Researcher: The target is the protein component of bacterial ribonuclease P: MAASGAFTLGKEERLCSRMLIDRLFKGSGSRSLSAYPLRAVYMQIESDGQGPQVQMLVSVPKKCFKRAVKRNRVKRQVREAFRKNKQKLTERMASTTDKAVVVAFIWLDGKLYSSASVEAQVCNLLERMGERL

The starting design is a 63-residue minibinder: DEEEEKLSRKEELIFRAILFALLYSMIVGKEVDPDGIPEMTEEEAERLVEYFKKFFKEWLKSQ

Co-folded model of the target and the binder:
Amino acid sequence: MAASGAFTLGKEERLCSRMLIDRLFKGSGSRSLSAYPLRAVYMQIESDGQGPQVQMLVSVPKKCFKRAVKRNRVKRQVREAFRKNKQKLTERMASTTDKAVVVAFIWLDGKLYSSASVEAQVCNLLERMGERL
Amino acid sequence: DEEEEKLSRKEELIFRAILFALLYSMIVGKEVDPDGIPEMTEEEAERLVEYFKKFFKEWLKSQ
Repeated sequence: MAASGAFTLGKEERLCSRMLIDRLFKGSGSRSLSAYPLRAVYMQIESDGQGPQVQMLVSVPKKCFKRAVKRNRVKRQVREAFRKNKQKLTERMASTTDKAVVVAFIWLDGKLYSSASVEAQVCNLLERMGERL
Repeated sequence: DEEEEKLSRKEELIFRAILFALLYSMIVGKEVDPDGIPEMTEEEAERLVEYFKKFFKEWLKSQ
């Protein structure tokens, strides 16, 4: 459960889930950016200011690594990189308390990369997302 | 890689399916592994999104 990709449903769980569910029914407004071997798919949702500004998840398709150990290693690398650098995105959001961002990082390659390399690409994506919000 | 701002229909369906699956896992109390979802065809992803829409529509009514 702790490794569920930082998807948070705190004490406003039902409300936050409802807003996300309503947005998922509509199915529009998502954007994507790539910084190989990552693709970031993201969207803005309405927020009441009580939840996190950015929620993230990471998906590593089974076609990239058949072994769950490798997929989980990549997920940890991406989550750690995000945790260390999320302010690059949240700094651009400081003036907007009624919006939040949901981002999915999708892994694209079949090989492992160093944590430093993964972090560089996550930073690239976070900065570019911030420029486009 | 700087140029891909909008999703294809398939990518949008995949993204929605992944997020729905994680929400579904939280409600049902089962672990759901979304790593298989990106491998779906557009048609498979569409069916999965429609399944989730029906589930959440009924779940919202029961709340």

How does it sit?

Modeller: Every structure and effect on binding here comes from computation, not experiment. The binder's first helix lays F15, I18, L19, F20, L22 and L23 over a hydrophobic target surface that includes L24, F25, V41 and L57, while its E11 pairs with target R39. On the second helix, D35 forms salt bridges with target R71 and K75, and E39 hydrogen-bonds to the backbone of target K62 and K63. The third helix covers target I21 and F25.

Researcher: Tighter or looser binding after E5Y+I18P+F20W+F56L?

Modeller: Much looser, by prediction. The variant cannot be placed reliably, so its contacts are unknown. Binder I18 originally rests against target L57, and proline there probably disrupts the helix, though the other swaps may contribute.

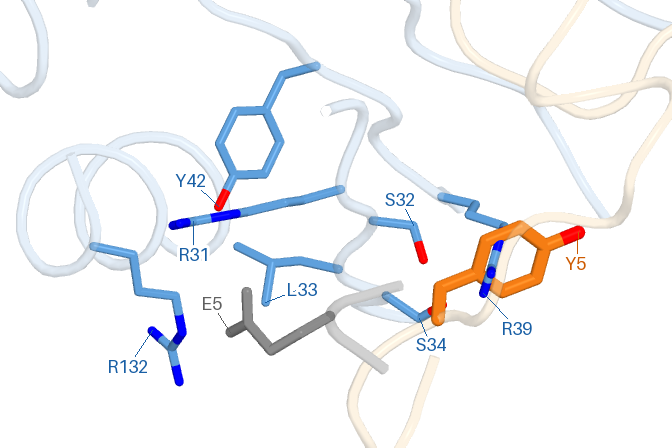
E5Y laid onto the earlier pose near target R31, S32 and S34, with the old side chain gray, the new one orange and target residues blue. In every panel, a dashed line is a polar contact in that particular model; a bond that most other predictions lack is treated as absent in the text.

Researcher: I only have budget for variants that improve binding. Does D1I+R16M+I18T+D33S qualify?

Modeller: It doesn't; predicted binding falls sharply, with no dependable pose. Methionine cannot reproduce binder R16's hydrogen bonds to the backbone of target L24 and F25, and serine cannot keep D33's salt bridge with target K62. Either loss could matter.

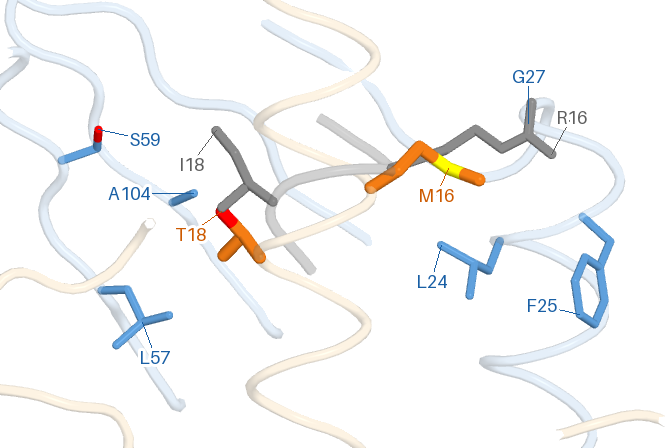
R16M and I18T with target L24, F25, G27 and L57.

Researcher: If the binder carried D1E+E5D+E11R, would its binding get stronger?

Modeller: No, it is expected to weaken. Binder D5 trades a backbone hydrogen bond with target S32 for salt bridges with R31 and R132. But E11R puts a positive charge beside target R39, its former partner, and that repulsion plausibly outweighs the gain.

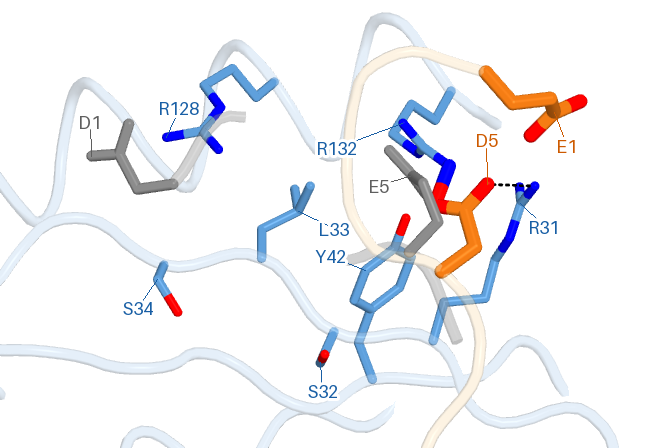
E5D and D1E with target R31, S32 and R132.

Researcher: Indicate whether V28M raises, lowers, or preserves binding.

Modeller: Preserves it, in the model. Neither side chain keeps steady contact with the target. A new hydrogen bond between binder E2 and target R132 makes little apparent difference.

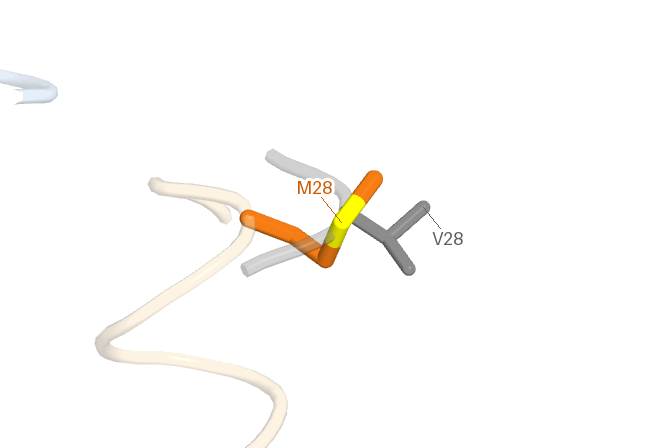
V28M, with no target residue close enough to draw.

Researcher: Would F15L+E31Y+F56Y be a step backward?

Modeller: Yes, predicted binding worsens. Binder F15 spans target S30, V41, M43 and A104, whereas leucine reaches only V41. Binder Y31 just grazes target K75, and Y56 keeps its hold on target I21 and F25. Lost coverage may contribute, but no swap is isolated.

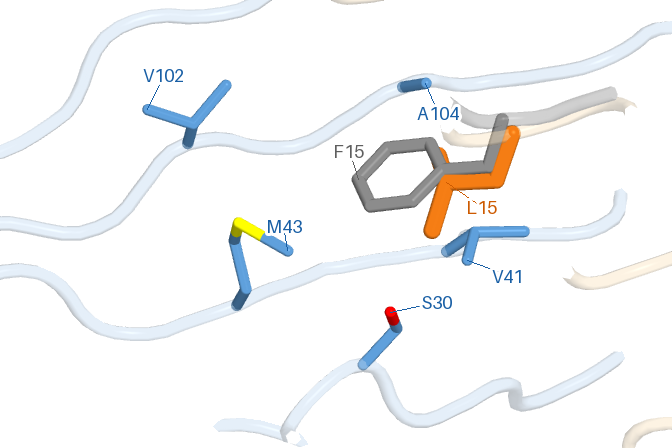
F15L with target S30, V41, M43 and A104.

Researcher: Consider F20W+F56W+L60Y. Does it raise, lower, or preserve binding?

Modeller: Lowers it, by prediction, and leaves the pose uncertain. Binder F20 and F56 both lean on target F25, so enlarging both may crowd that patch. Tyrosine adds further bulk where binder L60 meets target R18.

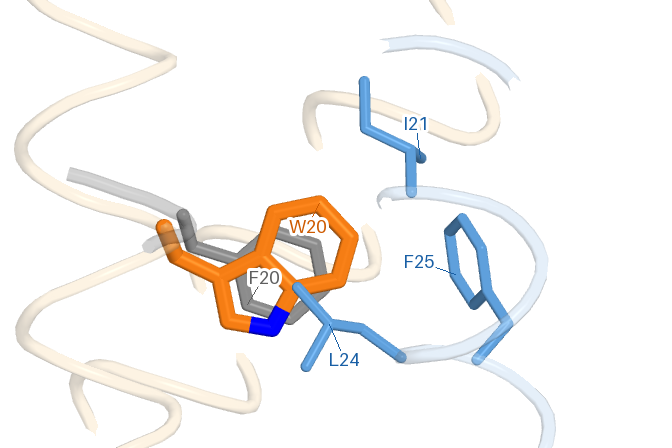
F20W with target I21, L24 and F25.

Researcher: Tighter or looser after E4H+F15S+E39Q+F56P?

Modeller: Looser, as modelled, with no reliable placement. Proline removes the binder's ring from target I21 and F25 and probably distorts the third helix. Serine also offers little to the surface around target V41.

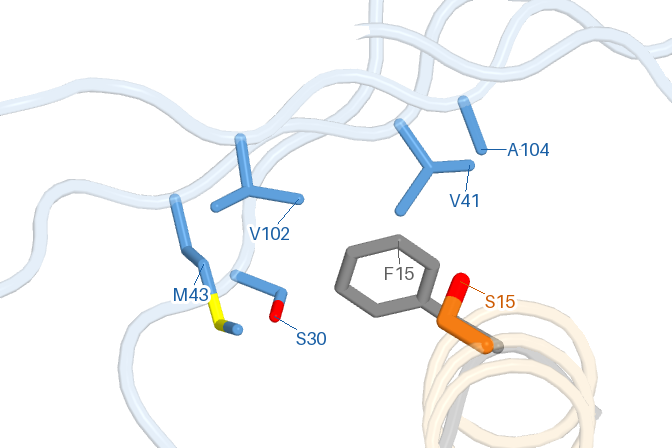
F15S laid onto the earlier pose near target S30, V41 and M43.

Researcher: Does K6E earn a place in my budget?

Modeller: It doesn't; computed binding is flat. Binder K6 only brushes target S30, and glutamate finds no steady partner. Even on this basic target, an added acid seems to need something to pair with.

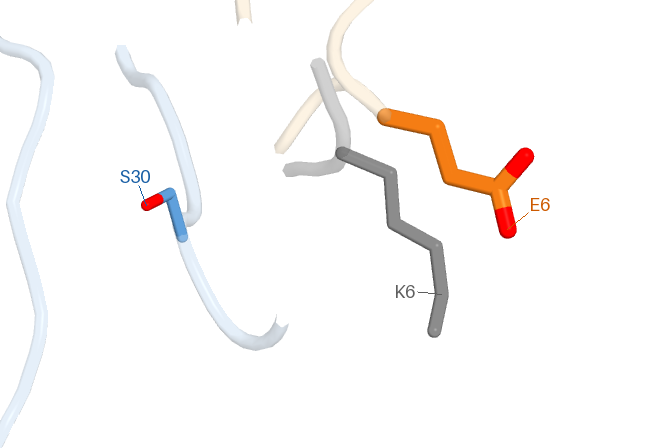
K6E with target S30.

Researcher: With F15W+F20M+E39V, would binding get stronger?

Modeller: No, it is predicted to weaken greatly, and the pose is unresolved. Valine cannot make binder E39's side-chain hydrogen bonds to target K62 and K63. Methionine removes a ring beside target F25, and tryptophan may fit poorly near target V41.

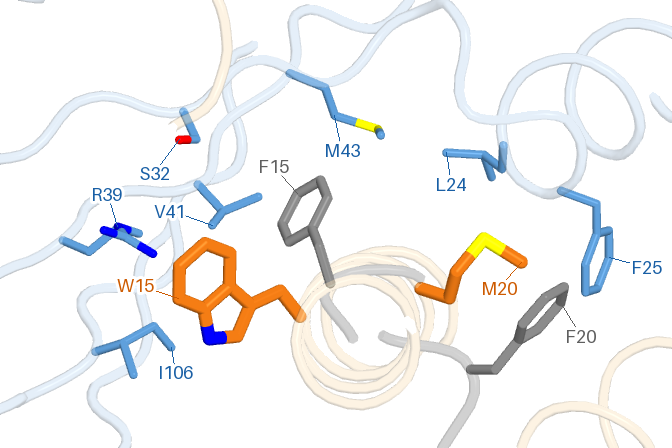
F15W and F20M with target L24, F25, V41 and M43.

Researcher: Indicate whether D1S+E4Y+F15M raises, lowers, or preserves binding.

Modeller: Preserves it, computationally. Binder Y4, previously a marginal glutamate, hydrogen-bonds to target R31 and lies against R132. Binder M15 retains only target V41, and D33 loses its bridge to target K62. Gains and losses may cancel, and the ring at 15 looks replaceable.

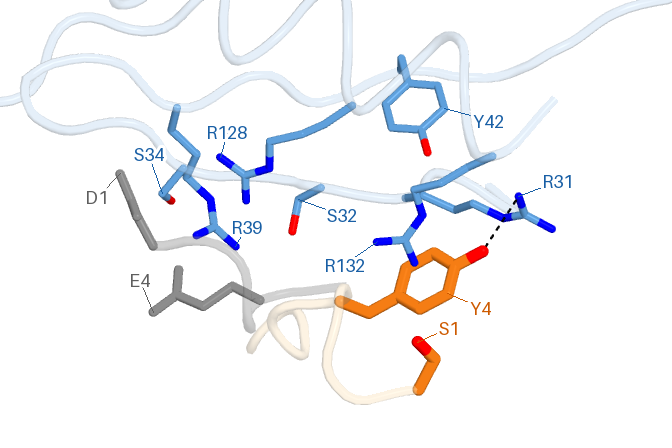
E4Y and D1S with target R31, S32 and R132.

Researcher: Would D1Q be a step backward?

Modeller: No, the prediction is more like standing still. Neither residue steadily touches the target, and an extra hydrogen bond between binder E5 and target S32 brings no evident benefit.

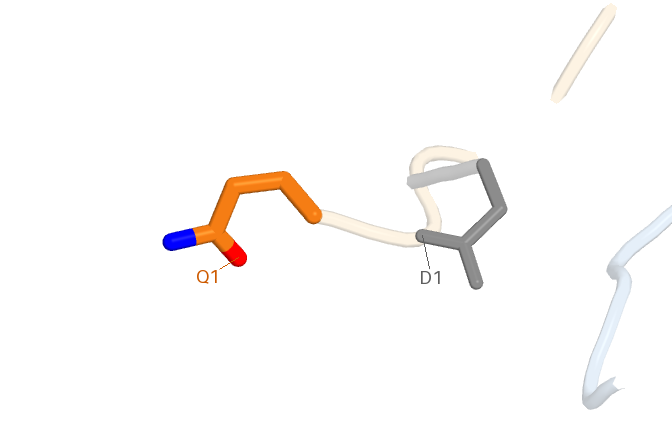
D1Q, with the old binder laid onto the new pose and no target residue close enough to draw.

Researcher: Consider P34V. What does it do to binding?

Modeller: Raises it, by prediction, making this the best design so far. Both residues barely reach target S59, and the extra bond between binder E5 and target S32 also appears with D1Q, so contacts don't explain the gain. Replacing proline frees a backbone NH, which might help. V34 is carried forward.

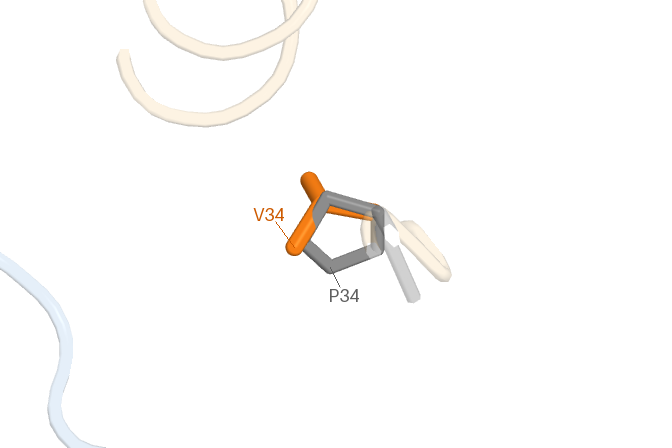
P34V, with no target residue close enough to draw.

Researcher: Tighter or looser after adding K6S+E11Q+E39A+L60G?

Modeller: Far looser, in the model. Binder Q11 loses the bridge to target R39, A39 loses the hydrogen bonds to target K62 and K63, and G60 no longer reaches target R18. Several anchors vanish together, so their shares are unclear.

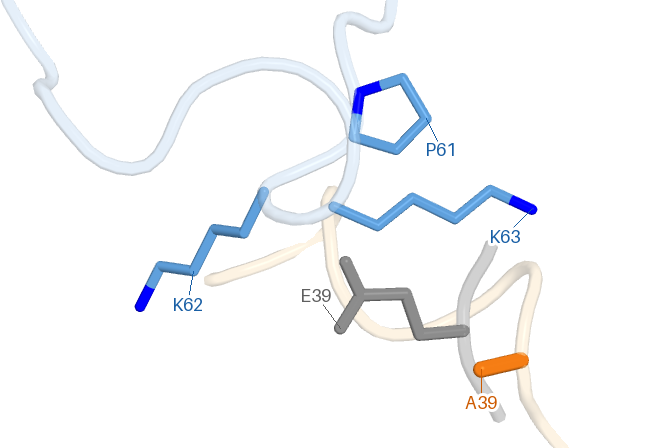
E39A with target P61, K62 and K63.

Researcher: Is E5R+F15D+V28M worth my budget?

Modeller: It qualifies; predicted binding goes up, and all three swaps enter the best design so far. Binder D15 gives up broad hydrophobic coverage but keeps target V41 and forms a salt bridge with R39. The pose shifts, bringing binder I18 against target I106 and L19 against target V41 and M43. Binder R5 loses target S32, while M28 grazes target F7. The new charge pair and reseating are plausible causes, though neither is isolated.

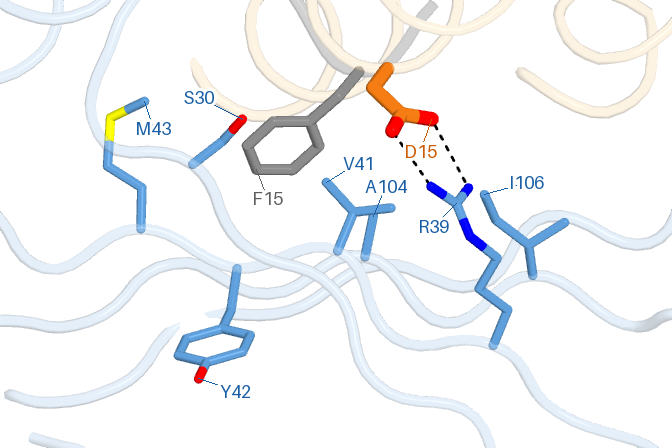
F15D with target R39, V41, M43 and I106.

Researcher: If that binder carried P38G, would binding get stronger?

Modeller: No, a large weakening is predicted. Binder P38 nestles against target P61 and I106, and glycine touches neither. Binder V34 also loses a backbone hydrogen bond that it has by now formed with target S59. Proline probably supplies both a snug surface and rigidity.

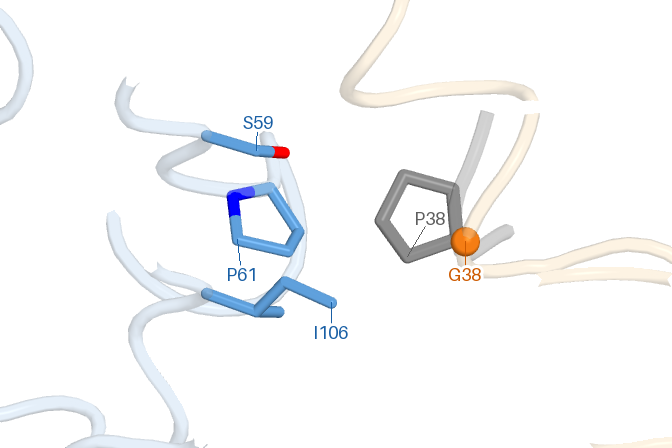
P38G with target S59, P61 and I106.

Researcher: Indicate whether L22Y+I27D+W59Y raises, lowers, or preserves binding.

Modeller: Lowers it greatly, by prediction, without a trustworthy pose. Binder L22 sits against target M56, L57 and V102, and I27 against target L9 and S17. Burying a hydroxyl or a charge in those spots could be costly. Binder W59 also gives up its larger ring beside target R14 and I21.

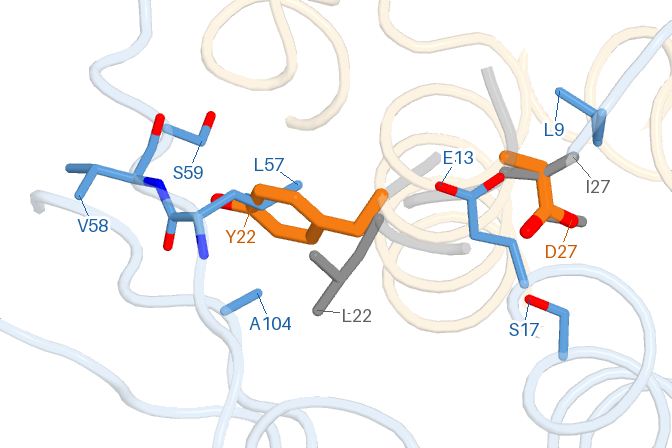
L22Y and I27D laid onto the earlier pose near target L9, S17 and L57.

Researcher: Would L22F+S25Q+I27V+L60R be a step backward?

Modeller: No, a predicted step forward, and these swaps are kept. Binder F22 retains leucine's contacts and adds target Q55 and V103, so an unhydroxylated ring seems to fit. Binder R60 stays against target I21 and trades contact with the like-charged R18 for a salt bridge with D22. Binder V27 still meets target L9, and Q25 has no steady partner. F22 and R60 are the likeliest contributors, though neither appears alone.

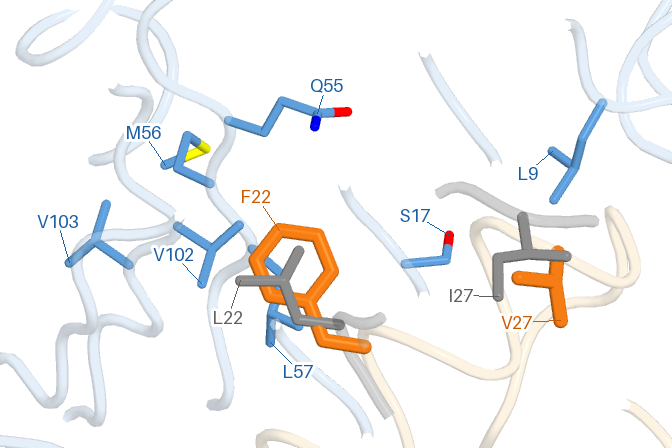
L22F and I27V with target L9, Q55, M56, L57, V102 and V103.

Researcher: Which design is best overall?

Modeller: That last variant, with a confident modelled interface and far better predicted binding than the start. It carries E5R+F15D+L22F+S25Q+I27V+V28M+P34V+L60R: DEEERKLSRKEELIDRAILFAFLYQMVMGKEVDVDGIPEMTEEEAERLVEYFKKFFKEWRKSQ

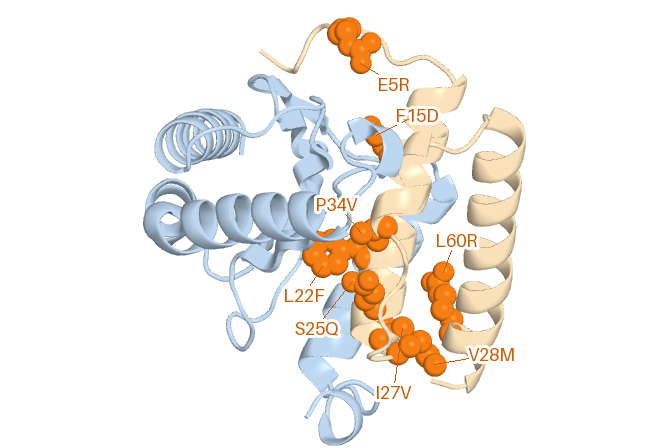
The final complex, target pale blue and binder pale orange, with side chains that differ from the start as orange spheres.

Researcher: What does this target want from a binder?

Modeller: The predictions favor a hydrophobic center: binder I18, L19 and F22 over the target's strands, L23 and V27 near target I21 and L9 respectively, and F20, F56 and W59 around target I21 and F25.

Around it they favor matched charges, with binder D15 facing target R39, D33 facing K62, D35 facing R71 and K75, and R60 facing D22. Binder R16 and E39 supply hydrogen bonds to the target's backbone. Single swaps support valine over proline at binder 34 and proline over glycine at 38.

The combined swaps suggest, less firmly, avoiding prolines at binder 18 and 56, tryptophans crowding target F25, an acid at binder 27, a positive charge beside target R39, and loss of binder E39's polar side chain.